# Fitting a nanobody to a Paenibacillus DUF1292 protein

An aspartate on a helix, ringed by hydrogen-bond donors from the binder, was the most distinctive residue of this site. The target was a DUF1292 domain-containing protein from Paenibacillus, and the binder was a nanobody (VHH). Every structure was predicted, and every effect on binding was computed from those models rather than measured.

Target sequence: MNVHIESADMKKNEDGHFIGHTLFSIEGYKDSYELTFFSKRGKEWDYSINFAKESGKEEDLLTIDKLIEEDDDLFDQLLDAALDSMEPTASE

Starting nanobody: QLQLVESGGGLVQAGGSMRLSCAASGTSSIYAMGWHRQAPGKQRELVAKISRASTYYDDSVKGRFTISRDNTKNTVYLQMNSLKVEDTAVYYCAAYVLGDYYYIYWGQGTQVTVSS

Backbone model:
């Protein structure tokens, strides 16, 4: 499954939680999508999906949501894009 | 709490191959691992990084270097083929950890020297 990452970001909010976004498209689907990530400590992730730009086919949105739920590699690829956008802090 | 043990560096002729290894030990949950390098007189630069499902390569090494990871051992490898004199540098293992912040941990570095 070919996924194209359009942009991504991740940051810590005022409460110290991770909040991030990955904008992407998938080969075979016309619309662009946004996966929004949330995690208190970066170990367990909640997410939601929506259209990135204009509202498109809702049945496609539900299909992609299900694909992400069922395919850990797809989810991880989208999360990697958001996390990789952050600049890490040196521990030493 | 995270320790990185590097191995595999040394001297190699141009056109040759070399494999670097880095094992992580400790209690931290590692999101990603990678390799940076620092040539004399230059800034440390990211060479390759492997995350949960993604890999990154600097343009100067694409097609020649391959990063891989054994998650059961928390070990990252860098296979370096078609080595060039300009690949000469100290190579540093890096581990990226998510906790209260997004942290990077460094190994001590291993010298790779490519001679013509």
């Amino acid at each position: 499954m070919n996924v194209h990452i359009e942009s991504a970001d991740m940051k810590k909010n005022e409460d110290g939680h991770f909040i991030g976004h990955t904008l992407f498209s998938i080969e075979g689907y016309k619309d662009s999508y946004e996966l929004t990530f949330f995690s208190k400590r970066g170990k367990e992730w909640d997410y939601s999906i929506n259209f990135a730009k204009e509202s498109g086919k809702e049945e496609d949105l539900l299909t992609i949501d299900k694909l992400i739920e069922e395919d850990d590699d797809l989810f991880d690829q989208l999360l990697d894009a958001a996390l990789d956008s952050m600049e890490p802090t040196a521990s030493e | 709490q995270l320790q990185l043990v590097e191995s595999g560096g040394g001297l190699v002729q141009a056109g040759g191959s070399m494999r670097l290894s880095c094992a992580a030990s400790g209690t931290s949950s590692i999101y990603a691992m990678g390799w940076h390098r620092q040539a004399p007189g230059k800034q440390r630069e990211l060479v390759a990084k492997i995350s949960r499902a993604s890999t990154y390569y600097d343009d100067s090494v694409k097609g020649r270097f391959t990063i891989s990871r054994d998650n059961t051992k928390n070990t990252v490898y860098l296979q370096m083929n078609s080595l060039k004199v300009e690949d000469t540098a100290v190579y540093y293992c890096a581990a990226y950890v998510l906790g209260d912040y997004y942290y990077i941990y460094w190994g001590q570095g291993t010298q790779v020297t490519v001679s013509s």

Residues are numbered sequentially along each chain, not by an antibody scheme. The aspartate was Asp80, flanked on its helix by Asp76 and Asp84, and the nanobody's CDR1 and CDR2 loops faced this acidic stripe. CDR3 set Leu98 against the target's Phe18, Gly42 and Leu83, then ran alongside the target's tail, from Met86 to Ser91. Each mutant was made from the running best and compared with it.

## Y105L

The binder's Tyr105, which rested against the target's Ser91, was changed to leucine. The mutant ranked lower than the starting design. It could not be placed reliably on the target, so its contacts were unknown. A branched side chain may have been a poor stand-in for a flat ring.

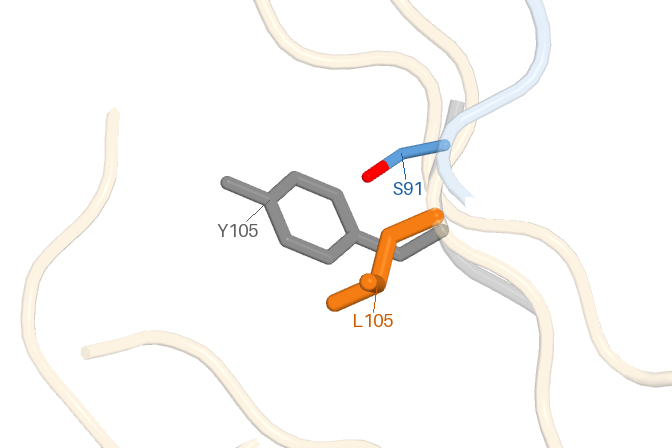
Y105L beside the target's Ser91, with the old side chain in gray, the new one in orange and the target in blue. Throughout, dashed lines are the polar contacts of just the one model drawn; only those that persist from model to model count as bonds in the text.

## G99D

Aspartate replaced Gly99 of CDR3, which only grazed the target's Lys12, Phe18 and Arg41. This mutant ranked higher and became the running best. Asp99 formed salt bridges with the target's Arg41 and Lys43, while the neighboring Asp100 gained a backbone hydrogen bond to Arg41 and the binder's Tyr101 reached Lys12. The likely gain was a negative charge facing a basic loop.

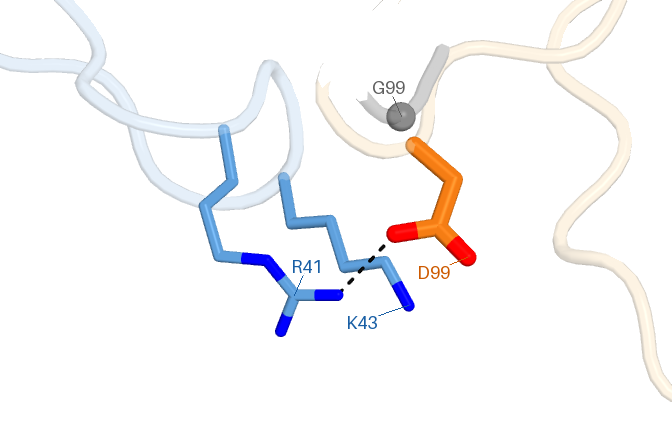
G99D with the target's Arg41 and Lys43.

## I104Q

Ile104 of CDR3 lay against the target's Pro88 and Ala90 and paired its backbone with Thr89 and Ser91. With glutamine there, the design ranked lower. Gln104 held on to Pro88 and Thr89 but lost Ala90 and Ser91. Isoleucine, nonpolar and branched near the backbone, probably suited this strand-like pairing better.

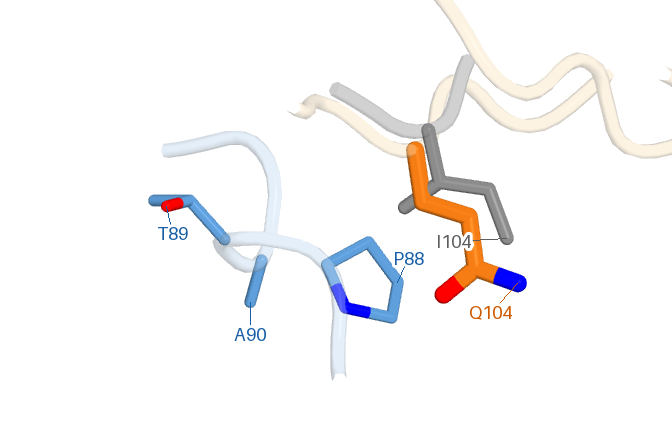
I104Q alongside the target's Pro88, Thr89 and Ala90.

## Y102F

This substitution removed the hydroxyl from the binder's Tyr102, which covered the target's Met86, Glu87 and Pro88 and shared a backbone hydrogen bond with Thr89. The result ranked far lower, and no dependable binding mode emerged. The hydroxyl appeared to matter, although the tyrosine's contacts did not show why.

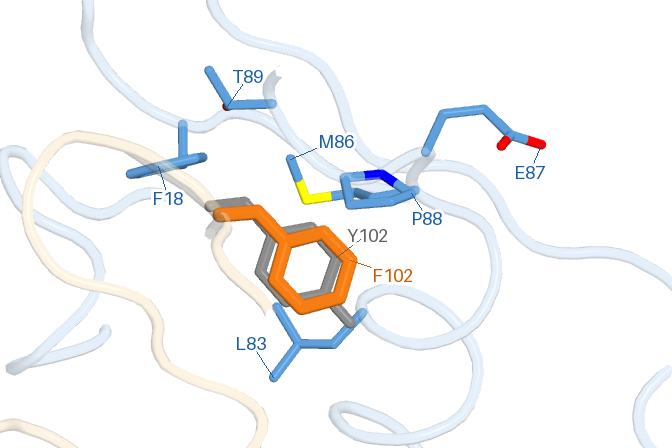
Y102F among the target's Phe18, Leu83 and Met86 to Thr89.

## D100E

The binder's Asp100, salt-bridged to the target's Arg41 and bonded through its backbone to Arg41 and Lys12, was lengthened to glutamate. The mutant ranked about level, so aspartate stayed. Glu100 kept those bonds, suggesting that either acid could serve. Elsewhere, the binder's Ser29 and Tyr103 gained contacts with the target's Lys43 and Thr89, respectively, while Tyr101 left Lys12.

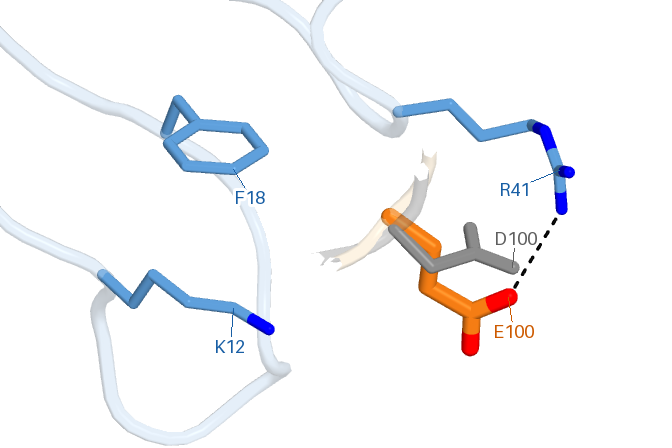
D100E with the target's Lys12, Phe18 and Arg41.

## S29W

Tryptophan took the place of Ser29 in CDR1, which had only a glancing contact with the target's Lys43. This design ranked far lower. The indole lay against Lys43, but CDR2 lost contacts with the target's Asp84 and Gln77, and Tyr101 parted from Lys12. Accommodating the large ring may have shifted the nanobody on the helix.

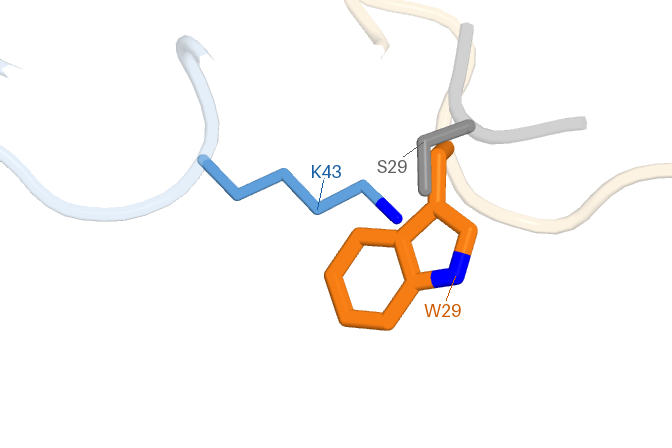
S29W next to the target's Lys43.

## Y31F

Tyr31 of CDR1 hydrogen-bonded to the target's Asp80 and Asp84 and leaned on Asp80 and Leu83. Changing it to phenylalanine gave a mutant that ranked far lower and had no trustworthy placement. Phenylalanine retains the ring but offers a carboxylate no hydroxyl, so lost hydrogen bonding was the probable cause.

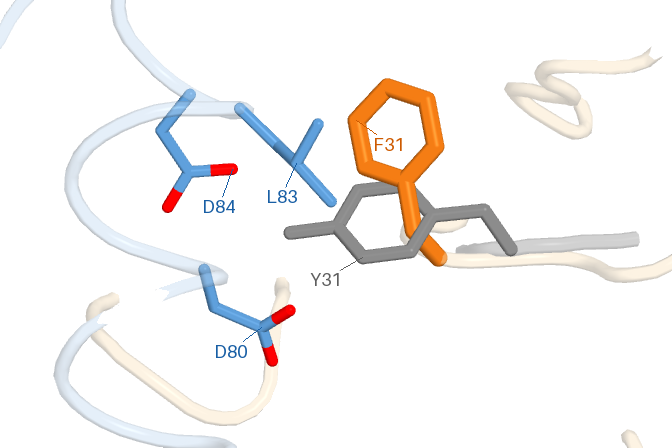
Y31F facing the target's Asp80, Leu83 and Asp84.

## S54R

Arginine replaced Ser54 of CDR2, whose backbone and hydroxyl both bonded to the target's Asp80. The mutant ranked lower. Arg54 lay across Asp80 and Ala81 and made a salt bridge with Asp84, but the serine's bonds were gone, as were those from the binder's Tyr31 to Asp80 and Ser51 to Asp84. The added charge apparently did not repay the damage to this network.

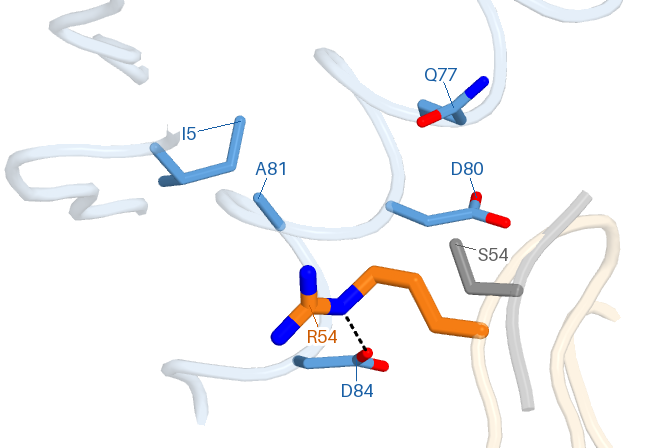
S54R with the target's Ile5, Gln77, Asp80, Ala81 and Asp84.

## D99W

The binder's Asp99, which formed salt bridges with the target's Arg41 and Lys43, was exchanged for tryptophan. Against the running best, this ranked lower. Trp99 touched both basic residues but could not pair with their charges, which suggested that this loop rewarded an acid more than added surface.

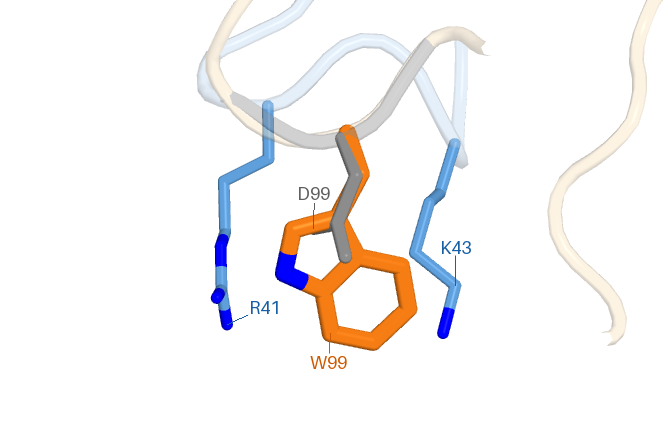
D99W beside the target's Arg41 and Lys43.

## Y103Q

Tyr103 of CDR3, which merely brushed the target's Pro88, Thr89 and Ser91, became glutamine. The ranking hardly moved, and the substitution was not kept. Gln103 was just as loosely engaged with the tail, so the aromatic ring had probably contributed little.

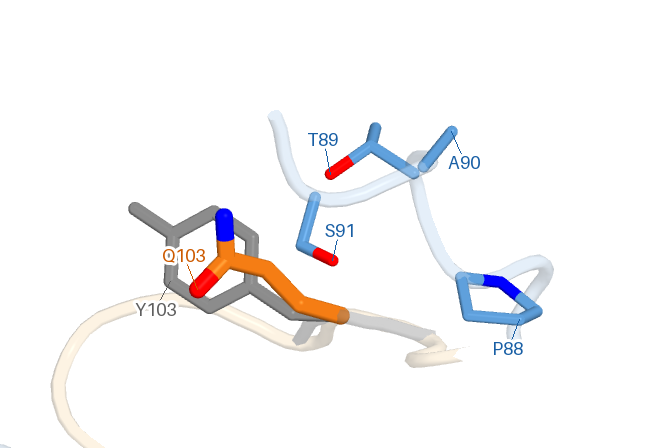
Y103Q along the target's Pro88 to Ser91.

## Y103L

The same Tyr103, still only skimming the target's tail, was next changed to leucine. This mutant ranked higher and was carried forward along with G99D. Leu103 settled against the target's Thr89, although the binder's Tyr101 lost its contact with Lys12. A compact nonpolar side chain may have fitted the threonine better than either tyrosine or glutamine.

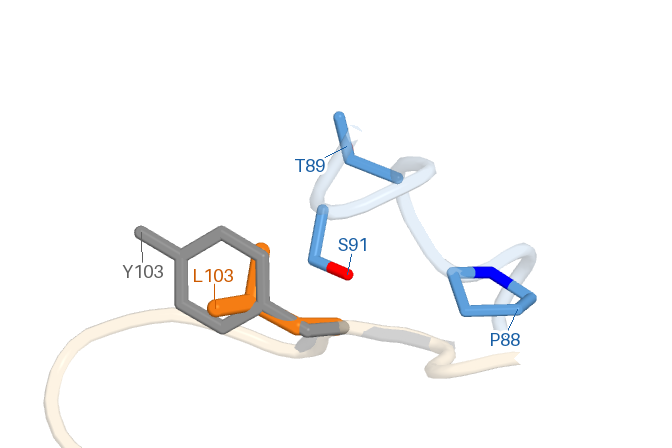
Y103L with the target's Pro88, Thr89 and Ser91.

## S51R

Ser51 of CDR2 sat against the target's Asp80 and hydrogen-bonded to Asp84. The arginine mutant ranked far lower. Arg51 formed a salt bridge with Asp80, but the serine's bond disappeared, together with those from the binder's Tyr31 to Asp84 and from the Arg52 backbone to Asp80. There was probably too little room for a long side chain so close to the helix.

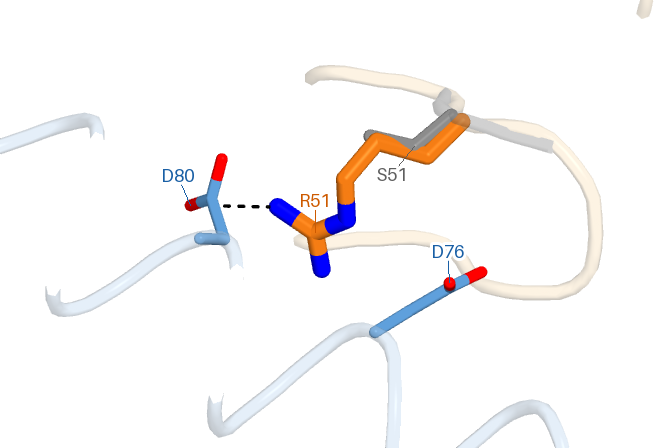
S51R near the target's Asp76 and Asp80, with the old binder laid onto the new pose.

## Y96I

Isoleucine was substituted for Tyr96 of CDR3, which rested on the target's Pro88. The design ranked far lower. Ile96 still touched Pro88, and the binder's Tyr102 even gained a hydrogen bond to the backbone of the target's Leu83, so the contacts alone did not explain the drop. Aromatic rings often stack well on proline, and isoleucine may have been unable to match that fit.

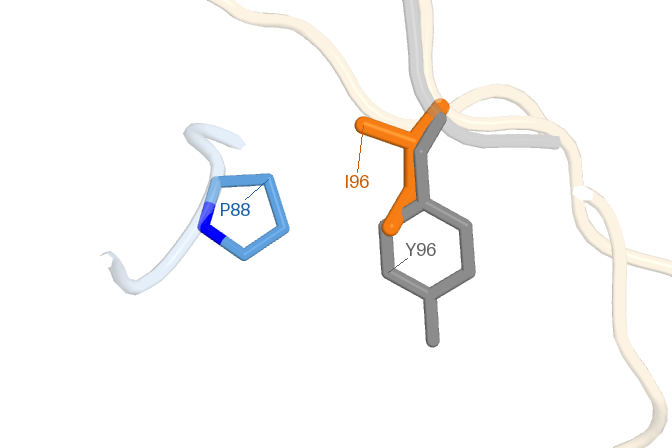
Y96I against the target's Pro88.

## A53S

Ala53 of CDR2 touched the target's Asp76 and Gln77 and bonded through its backbone to Asp80. With serine in its place, the nanobody ranked far lower. Ser53 added a hydrogen bond to the Gln77 backbone, but the binder's Tyr31 and Ser54 both lost their bonds to Asp80. Satisfying the new hydroxyl may have pulled the loop out of position.

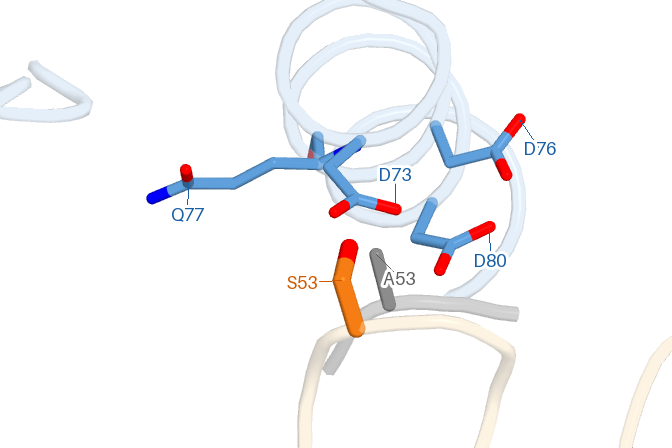
A53S with the target's Asp73, Asp76, Gln77 and Asp80.

## Y102V

Valine replaced the binder's Tyr102, which lay over the target's Met86 to Pro88 and paired with the Thr89 backbone. This mutant ranked far lower, and its position on the target was uncertain. Since neither phenylalanine nor valine had served, the position seemed to need the whole tyrosine side chain.

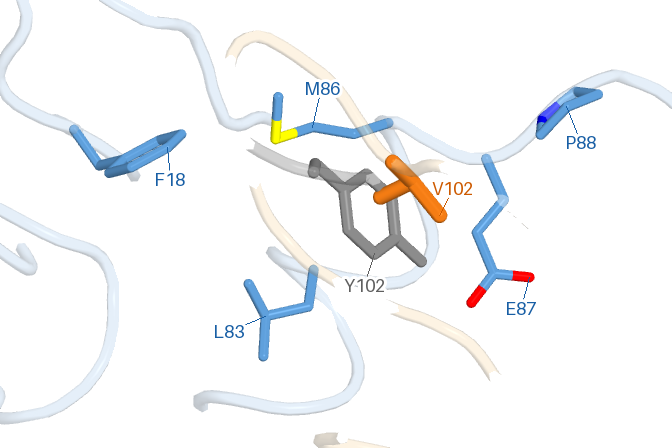
Y102V among the target's Phe18, Leu83, Met86, Glu87 and Pro88.

## S29D

Ser29 of CDR1, at the fringe of the target's Lys43, was changed to aspartate. The mutant ranked higher and became the running best. Asp29 also scarcely reached Lys43, and the binder's Asp99 lost its salt bridge to that lysine, so direct contacts did not account for the gain. Longer-range attraction between a small acid and the basic loop was one possibility.

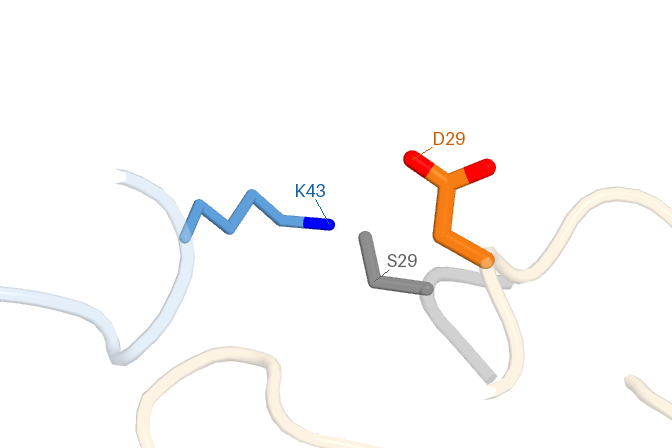
S29D near the target's Lys43.

## I104P

Proline was put in place of the binder's Ile104, which touched the target's Pro88 and Ala90 and made backbone hydrogen bonds with Thr89 and Ser91. The outcome was a far lower rank, with no convincing model of the complex. Proline lacks an amide hydrogen and restricts the backbone, so it probably broke the pairing that glutamine had only shortened.

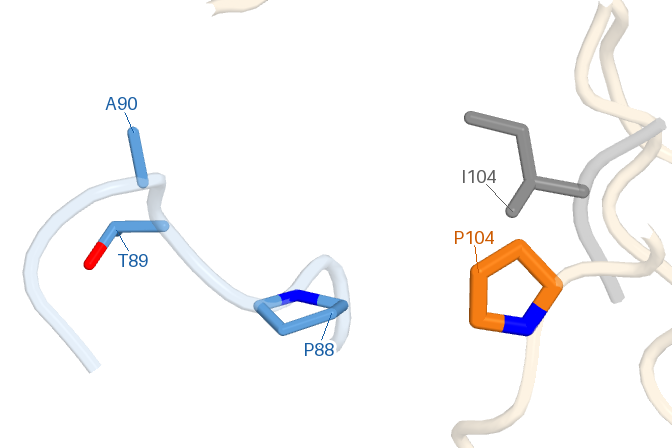
I104P alongside the target's Pro88, Thr89 and Ala90.

## Y105F

The binder's Tyr105, lying against the target's Ser91, was trimmed to phenylalanine. The two designs ranked about the same, and tyrosine was retained. Phe105 preserved the contact with Ser91. Taken with the leucine mutant, this suggested that the ring mattered here and the hydroxyl was dispensable.

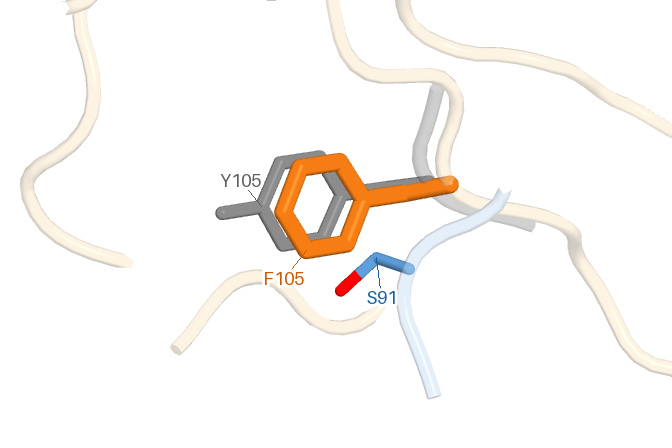
Y105F beside the target's Ser91.

## The design with S29D, G99D and Y103L

The overall best design carried S29D, G99D and Y103L. It ranked far higher than the starting nanobody, and its interface was predicted with confidence.

Final nanobody: QLQLVESGGGLVQAGGSMRLSCAASGTSDIYAMGWHRQAPGKQRELVAKISRASTYYDDSVKGRFTISRDNTKNTVYLQMNSLKVEDTAVYYCAAYVLDDYYLIYWGQGTQVTVSS

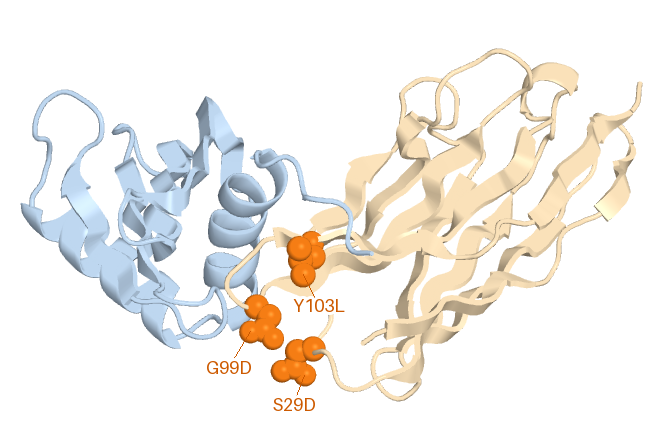
The whole final complex, with the target in pale blue, the binder in pale orange and the side chains that differ from the start as orange spheres.

## What the predictions favored

At the target's acidic helix, the predictions favored closely fitted hydrogen-bond donors. The binder's Tyr31 needed its hydroxyl, and the small Ser51, Ala53 and Ser54 maintained the network around the target's Asp80 and Asp84. Arginine at 51 or 54 and serine at 53 were substitutions to avoid, since each made a new bond at the expense of existing ones. The binder's Lys49, Arg52 and Leu98 also contacted the helix but were never varied.

Near the target's Arg41 and Lys43, the models preferred acids on the binder: aspartate at 29 and 99, and either aspartate or glutamate at 100. Tryptophan at 29 or 99 weakened predicted binding even though it touched the loop.

Along the target's tail, the predictions favored tyrosines at binder positions 96 and 102 around the target's Pro88, leucine at 103, isoleucine at 104 and an aromatic ring at 105. They argued against aliphatic replacements at 96, 102 and 105, against removing the hydroxyl of Tyr102, and against glutamine or, especially, proline at 104, where the binder's backbone paired with the target's.